Residue swaps in a minibinder for arginine--tRNA ligase

The target is arginine--tRNA ligase from Gammaproteobacteria bacterium, and the sequence shown may be one domain of it.

Target sequence: MYEITSKAINYPLILQEYALERSPHSLVHFIKDFSATFHSFYEQSPVLSENKVTSNSRLLITSITKLILKNSFKILNVKPLEKM

Starting design, a 75-residue minibinder: MSRKERERMRKIRLREAIIKALQQLYAPLTKVIEQLAAMPSAQNARLIRMRKRDRAEAEMVIKQLQKEVAELKAQ

The two are predicted to dock like this:
Amino acid sequence: MYEITSKAINYPLILQEYALERSPHSLVHFIKDFSATFHSFYEQSPVLSENKVTSNSRLLITSITKLILKNSFKILNVKPLEKM
Amino acid sequence: MSRKERERMRKIRLREAIIKALQQLYAPLTKVIEQLAAMPSAQNARLIRMRKRDRAEAEMVIKQLQKEVAELKAQ
């Protein structure tokens, strides 16, 4: 089981908690941890165990990861600047 | 615009951004499920169940946030 998929499961709940402002640093922590986990996943060597199923799964996980990170940065850019 | 109105609009914008982010995950998660189903195995069956759970959780959060947006707009 890829560790990164275990962390992706929590994403909707982390975003919900962020919207409730109960854990204002939780999304940033998630992004840092998720990015590190993805880097480890991407660096794994498939030389002796590589097959078509594994390669397709890696491509899809990479696509989902890019979408999560892109959207997470967009969400972080929604700021309460109107309170100044 | 009052401080209260600015805060209300921020809460709406934030929730709408989150809803969009979660909606965008539905298509790639569905593709993962379809690819796994095309290659049946015990491991892939487990992964399918997990991906379906991921979609369902995202949908639940989307629905709750949509309700909150509607409530905020009605204030």

Structures and outcomes alike are computed, not measured: each verdict on binding rests on how the interface looks in a predicted structure.

Trial 1. In the computational model, does A17->W, in the binder's first helix, tighten or loosen the complex with the target?

Prediction: It loosens the complex, and the starting design remains the running best. The binder's A17 only grazes the target's I75 and V78. Tryptophan is far larger, and the model finds no placement for the variant that can be trusted, so its new contacts can't be read. One inference is that there is little spare room here for a big aromatic ring.

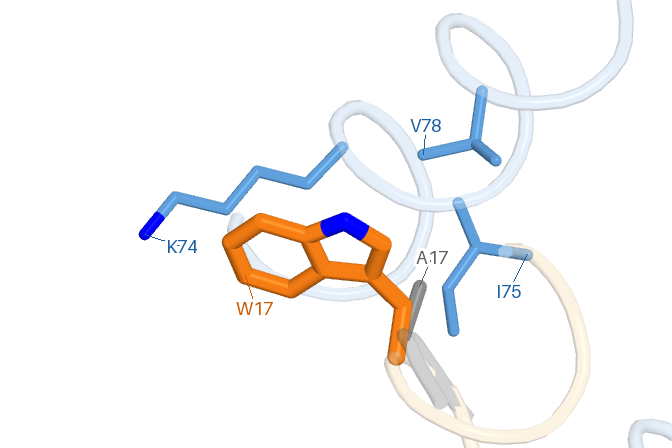
Close-up of A17->W, with the old side chain gray, the new one orange and the target's K74, I75 and V78 blue. Dashes in these pictures mark polar contacts in a single prediction; the text counts only contacts that most of the models share.

Trial 2. Is it true that A17->G, at the same position in helix 1, would leave binding to the target unaffected?

Prediction: No, binding would drop, and by a large margin; the running best is unchanged. Glycine takes away the small methyl group that lightly touches the target's I75 and V78. That is a minor contact to lose, and the variant's pose is too uncertain to show what else changes, so the size of the drop goes unexplained.

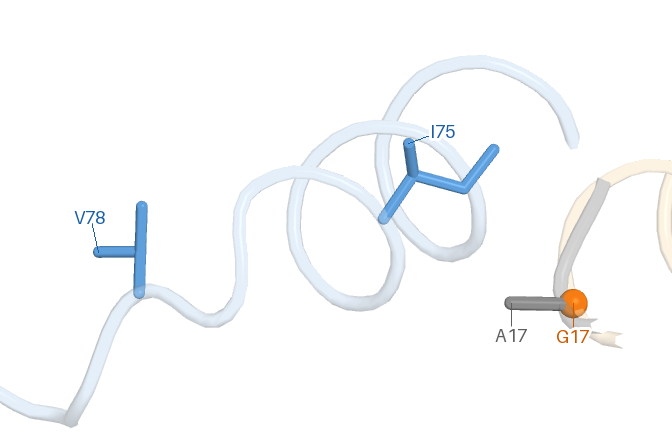
Close-up of A17->G, with the target's I75 and V78.

Trial 3. Characterise the effect of V61->W, in the binder's second helix, on binding to the target.

Prediction: Strongly unfavourable: modelled binding suffers badly, and the swap is not kept. The binder's V61 rests against the target's P12 and Q16. Tryptophan is also hydrophobic, so greasiness alone is not the difference; its much greater bulk may be what this spot cannot take. That stays an inference, since the model gives no dependable pose for W61.

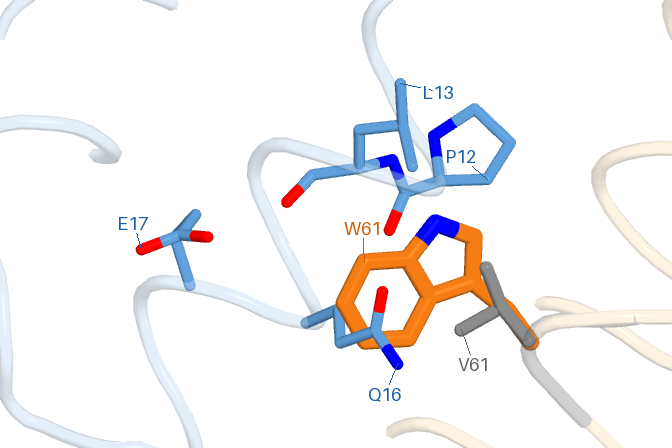
Close-up of V61->W, the variant laid onto the earlier design's pose, with the target's P12, L13, Q16 and E17.

Trial 4. In the computational model, does A21->R, in helix 1, tighten or loosen the complex with the target?

Prediction: It loosens the complex, so the running best stands. The binder's A21 sits against the target's N71. Arginine puts a long, positively charged side chain where a very small one was, and the predicted pose becomes unreliable. Size, charge or both could be to blame; this trial cannot separate them.

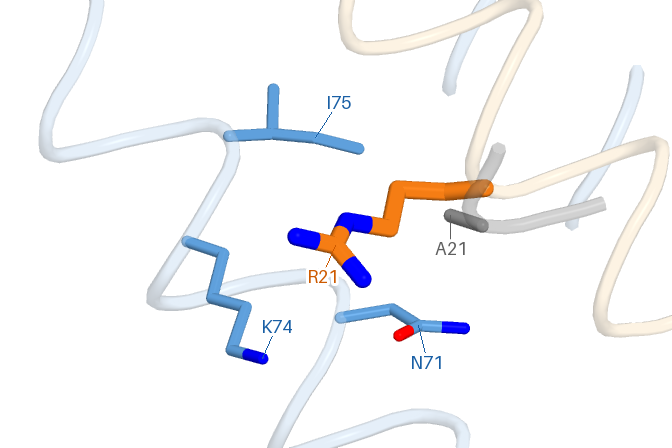
Close-up of A21->R, with the target's N71, K74 and I75.

Trial 5. Is it true that R51->Y, in helix 2, would leave binding to the target unaffected?

Prediction: No, binding would drop, and the swap is set aside. The binder's R51 makes only slight contact with the target's T5 and I9, so there is not much there to lose. Tyrosine replaces a flexible charged chain with a rigid aromatic one, but its placement is not predicted with confidence, and the contacts do not explain the result.

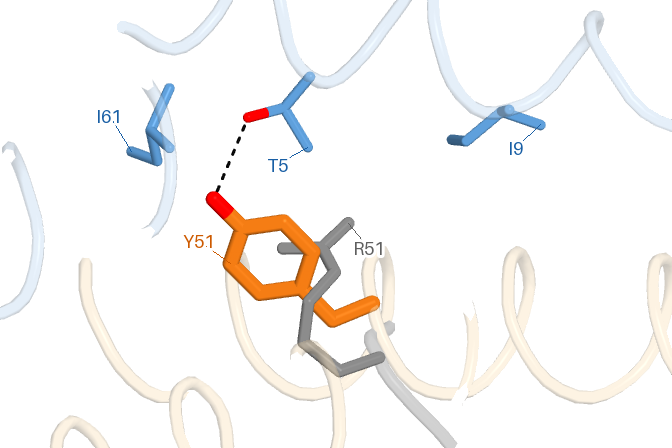
Close-up of R51->Y, with the target's T5, I9 and I61.

Trial 6. Characterise the effect of R6->N, near the start of helix 1, on binding to the target.

Prediction: Neutral: modelled binding is essentially unaltered, and the running best stays. The binder's R6 has a marginal contact with the target's E82, and N6 has no lasting one. Opposite charges can attract, but this pair seems too loosely engaged to matter. Elsewhere the binder's R13 gains the target's L81, while the binder's E57 loses the target's L13.

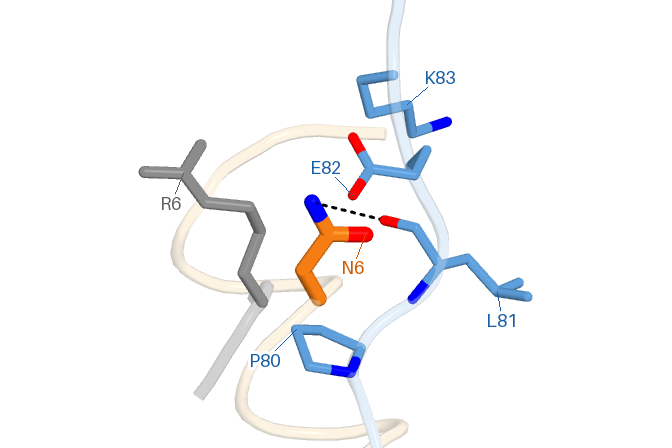
Close-up of R6->N, with the target's P80, L81, E82 and K83.

Trial 7. In the computational model, does Q24->L, in helix 1, tighten or loosen the complex with the target?

Prediction: It loosens the complex severely, and Q24 is retained. The binder's Q24 hydrogen-bonds to the target's N71. Leucine is of similar size but has no polar group to offer, so the likely reason is that N71 loses its partner. The variant's own pose is too doubtful to confirm this.

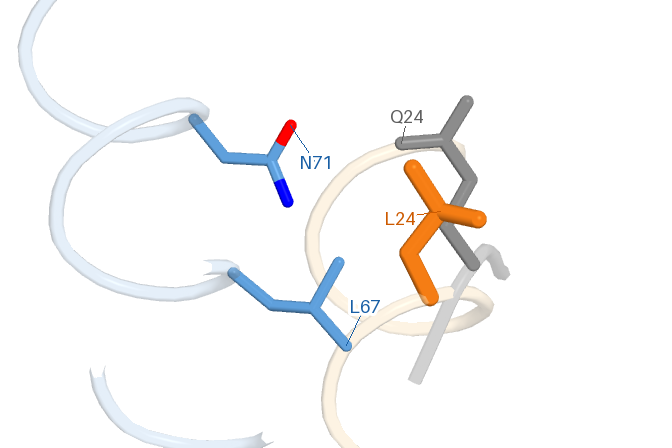
Close-up of Q24->L, with the target's L67 and N71.

Trial 8. Is it true that E57->D, in helix 2, would leave binding to the target unaffected?

Prediction: Yes, essentially unaffected, and the running best is not replaced. The binder's E57 lies against the target's L13. Aspartate keeps the negative charge on a shorter side chain and no longer holds that contact. Since the predicted outcome hardly moves, E57's touch on L13 seems to be worth little in this design.

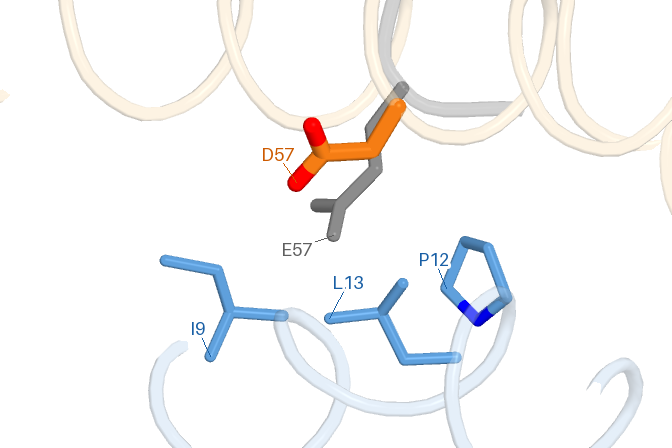
Close-up of E57->D, with the target's I9, P12 and L13.

Trial 9. Characterise the effect of A21->G, in helix 1, on binding to the target.

Prediction: Strongly unfavourable: modelled binding suffers heavily, and A21 stays. The swap removes the methyl group that meets the target's N71. Losing so small a group seems a thin explanation for so large a drop, and with no trustworthy pose for G21, the contacts leave the cause open.

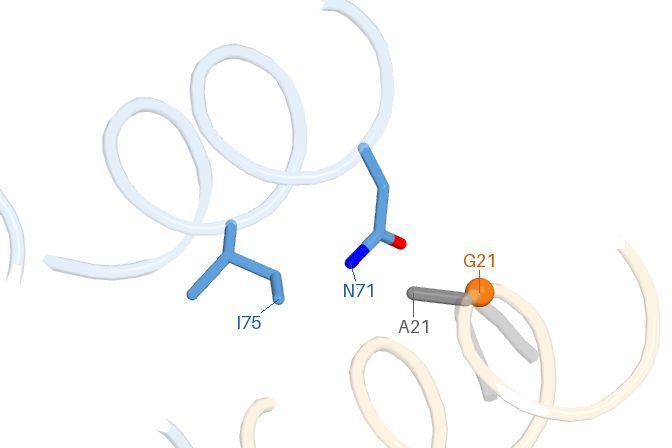
Close-up of A21->G, with the target's N71 and I75.

Trial 10. In the computational model, does E57->Q, in helix 2, tighten or loosen the complex with the target?

Prediction: It tightens the complex by a large margin, and the design carrying Q57 becomes the running best. Q57 still rests on the target's L13, as E57 did. Glutamine has nearly the same size but no charge, and a neutral side chain may sit more comfortably beside a hydrophobic leucine. Other contacts shift too: the binder's L14 gains the target's E21 but loses A19, and the binder's L25 loses I68.

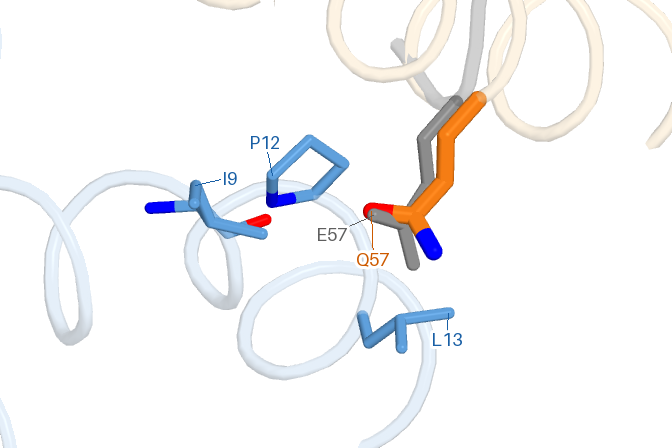
Close-up of E57->Q, with the target's I9, P12 and L13.

Trial 11. Is it true that Q57->N, made on the design that now carries Q57, would leave binding to the target unaffected?

Prediction: No, binding would drop a great deal, so Q57 is kept. Asparagine is neutral like glutamine but shorter, and it loses the target's L13. Neutrality alone is therefore not enough here; length probably matters as well. Contacts also disappear in helix 1, between the binder's R10 and the target's K79, P28 and I64, and V32 and L60, while the binder's L25 gains I68 and Y26 gains P12.

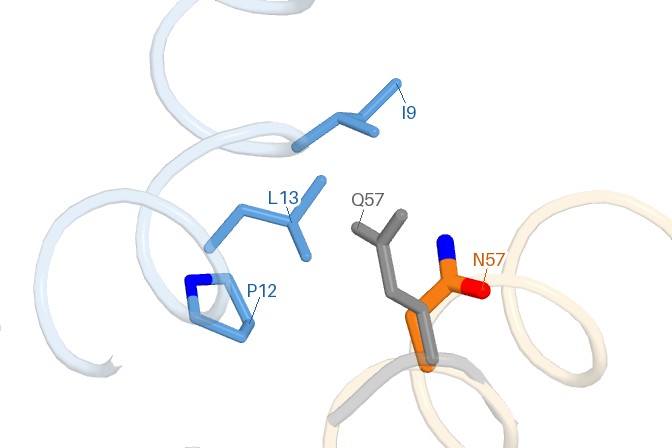
Close-up of Q57->N, with the target's I9, P12 and L13.

Trial 12. Characterise the effect of A21->R, now with Q57 in place, on binding to the target.

Prediction: Strongly unfavourable: modelled binding suffers greatly, and the swap is not carried forward. This time the pose can be read. R21 touches the target's N71, K74 and I75, more than A21 does, but it brings its positive charge close to that of K74. Repulsion between like charges is a plausible reason. The binder's R10, L14 and Q24 also lose contacts, with the target's K79, E21 and L67 respectively, and Y26 gains P12.

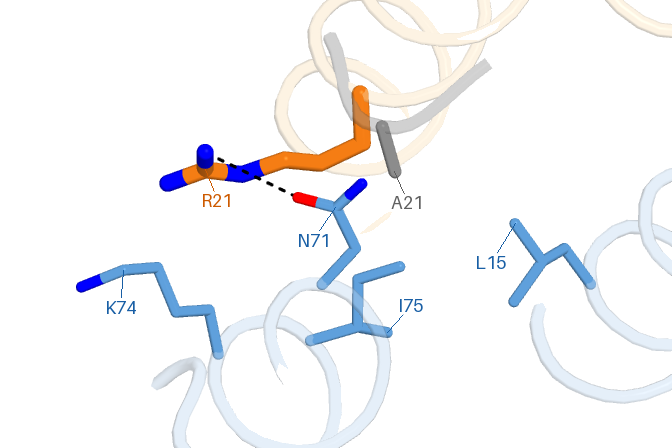
Close-up of A21->R on the design with Q57, with the target's L15, N71, K74 and I75.

Trial 13. In the computational model, does A45->R, near the start of helix 2, tighten or loosen the complex with the target?

Prediction: Neither; the modelled complex is about as good as before, and the running best stays. Neither A45 nor R45 has a lasting contact with the target. Even a large, charged side chain makes little difference here, presumably because it has nothing on the target to meet.

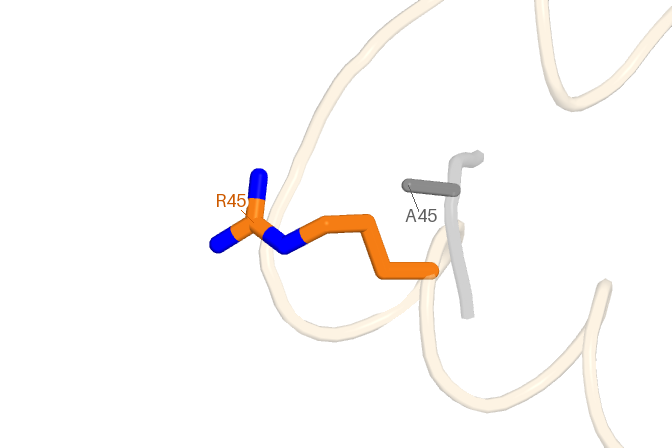
Close-up of A45->R, with no target residue close enough to be drawn.

Trial 14. Is it true that I18->E, in helix 1, would leave binding to the target unaffected?

Prediction: No, binding would drop sharply, and I18 stays. The binder's I18 nestles against the target's L15, A19 and I75. E18 keeps A19 and I75 but loses L15, and the whole pose shifts. The binder's R10 loses its salt bridge with the target's E21, and the binder's L14 loses Y18 and E21. A charged group is a poor match for such hydrophobic neighbours, which probably starts the trouble.

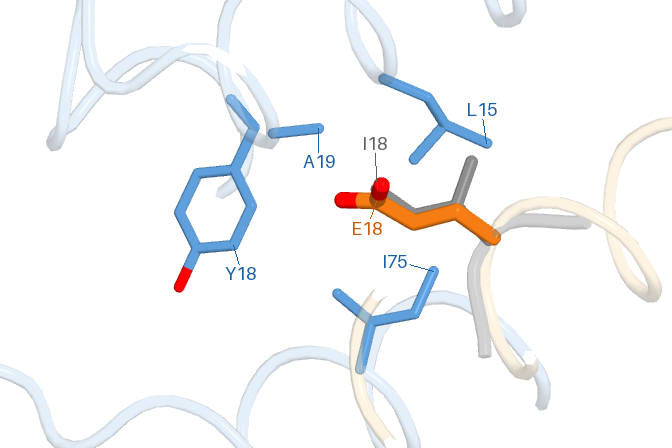
Close-up of I18->E, with the target's L15, Y18, A19 and I75.

Trial 15. Characterise the effect of A21->L, in helix 1, on binding to the target.

Prediction: Strongly unfavourable: modelled binding suffers badly, and A21 is retained. Leucine carries no charge, so repulsion from the target's K74 cannot be the only hazard at this position. Its extra bulk beside the target's N71 may be enough, though the variant has no reliable pose in which to check.

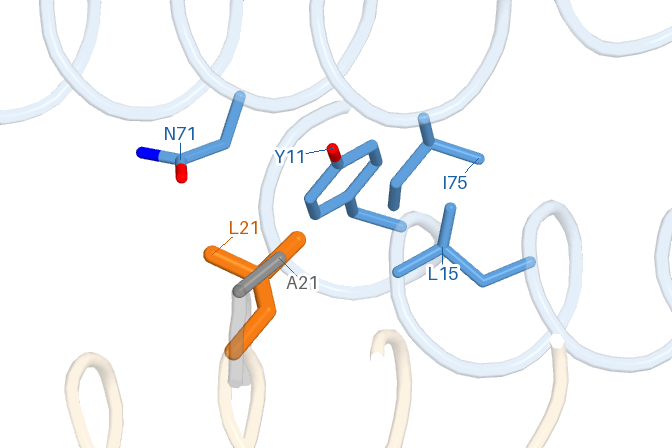
Close-up of A21->L, with the target's Y11, L15, N71 and I75.

Trial 16. In the computational model, does D54->N, in helix 2, tighten or loosen the complex with the target?

Prediction: It tightens the complex plainly, and N54 joins Q57 in the running best. The side chain rests on the target's I9 before and after. Asparagine is close to aspartate in size but uncharged, which may suit a hydrophobic isoleucine better. Elsewhere the binder's L25 gains the target's I68, L29 gains A8 and Q43 gains Y2, while L14 loses E21, M50 loses M1 and A58 loses P12.

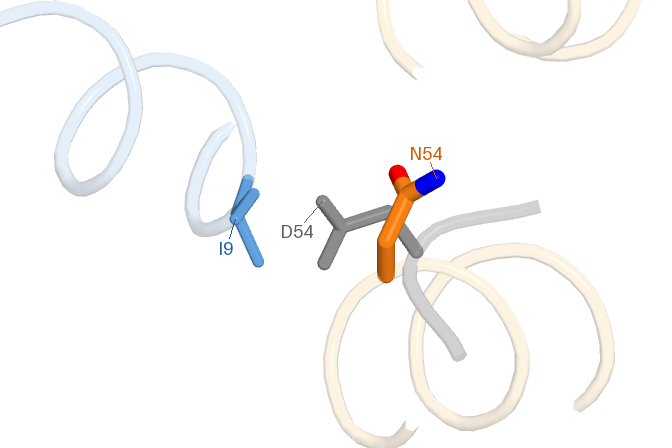
Close-up of D54->N, with the target's I9.

Trial 17. Is it true that R51->N, in helix 2 of the design with Q57 and N54, would leave binding to the target unaffected?

Prediction: Yes, essentially unaffected, and R51 remains. In the running best, R51 has no lasting contact with the target, and N51 merely brushes T5. The binder's R15, L47 and A58 gain the target's A19, M1 and P12, while L29 loses A8; these changes appear to bring no net benefit.

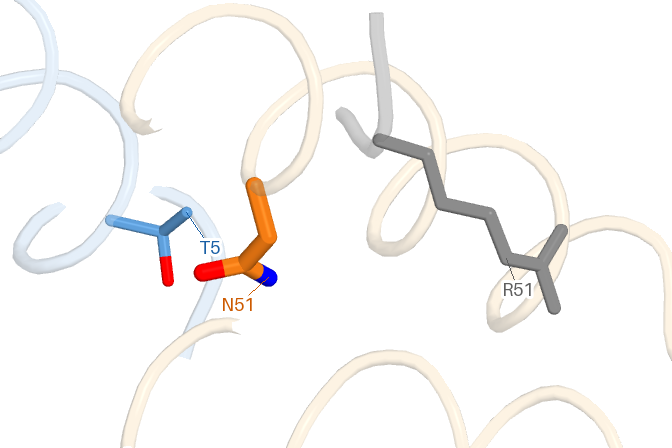
Close-up of R51->N, the old binder laid onto the new pose, with the target's T5.

Trial 18. Characterise the effect of A17->F, in helix 1, on binding to the target.

Prediction: Strongly unfavourable: modelled binding suffers greatly, and A17 stays. F17 lies against the target's K74, I75 and V78, far more contact than A17 has, yet the outcome is much worse. The binder's L29 also loses the target's A8. The contacts do not account for the drop; a bulky ring may cost more in fit than it earns in touch.

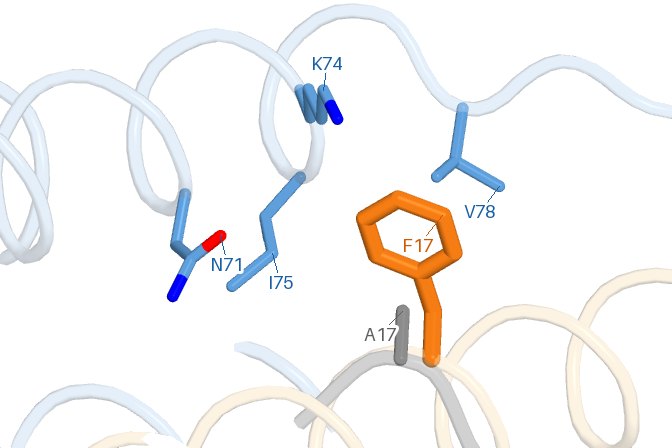
Close-up of A17->F, with the target's N71, K74, I75 and V78.

The overall best is the starting design with E57->Q and D54->N, predicted to be far better than the start.

Final design: MSRKERERMRKIRLREAIIKALQQLYAPLTKVIEQLAAMPSAQNARLIRMRKRNRAQAEMVIKQLQKEVAELKAQ

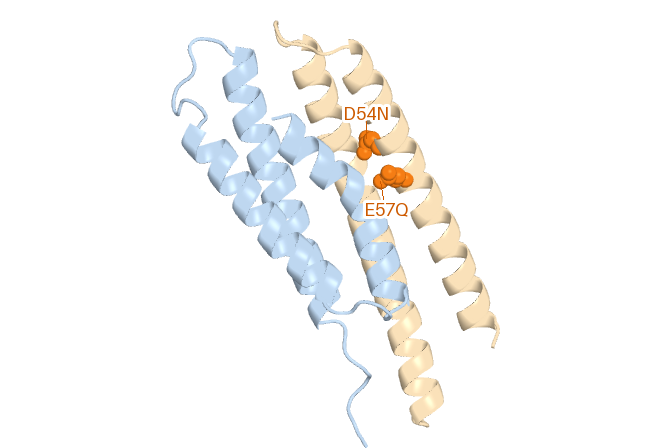
The whole final complex, with the target pale blue, the binder pale orange and the side chains that differ from the start shown as orange spheres.

What this target wants, as far as the predictions show, is a hydrophobic face on the binder's first helix. There L14, I18, L22, L25 and V32 meet target residues such as Y11, P12, L15, I64 and L67. Of these five only I18 is tested, and a charge there is predicted to be very costly. Polar partners sit among them: R10 pairs with the target's E21, and Q24 bonds to N71, where leucine is a poor stand-in. At 17 and 21 the predictions favor alanine. Everything tried in its place does worse, whether smaller or larger, and extra contacts do not rescue F17 or R21.

On the second helix, M50, N54, Q57 and V61 line the target around T5, I9, L13 and P12. The predictions favor neutral polar side chains at 54 and 57. At 57 length seems to count too, since glutamine does well where asparagine does not. Valine is preferred to tryptophan at 61. Positions 6 and 45 look tolerant of the one swap tried at each, and 51 accepts asparagine, though tyrosine does worse there in the starting design. The advice the predictions favor is to match polarity to the target's neighbouring residues, keep small residues where the fit is close, and not to take more contact as a sign of better binding.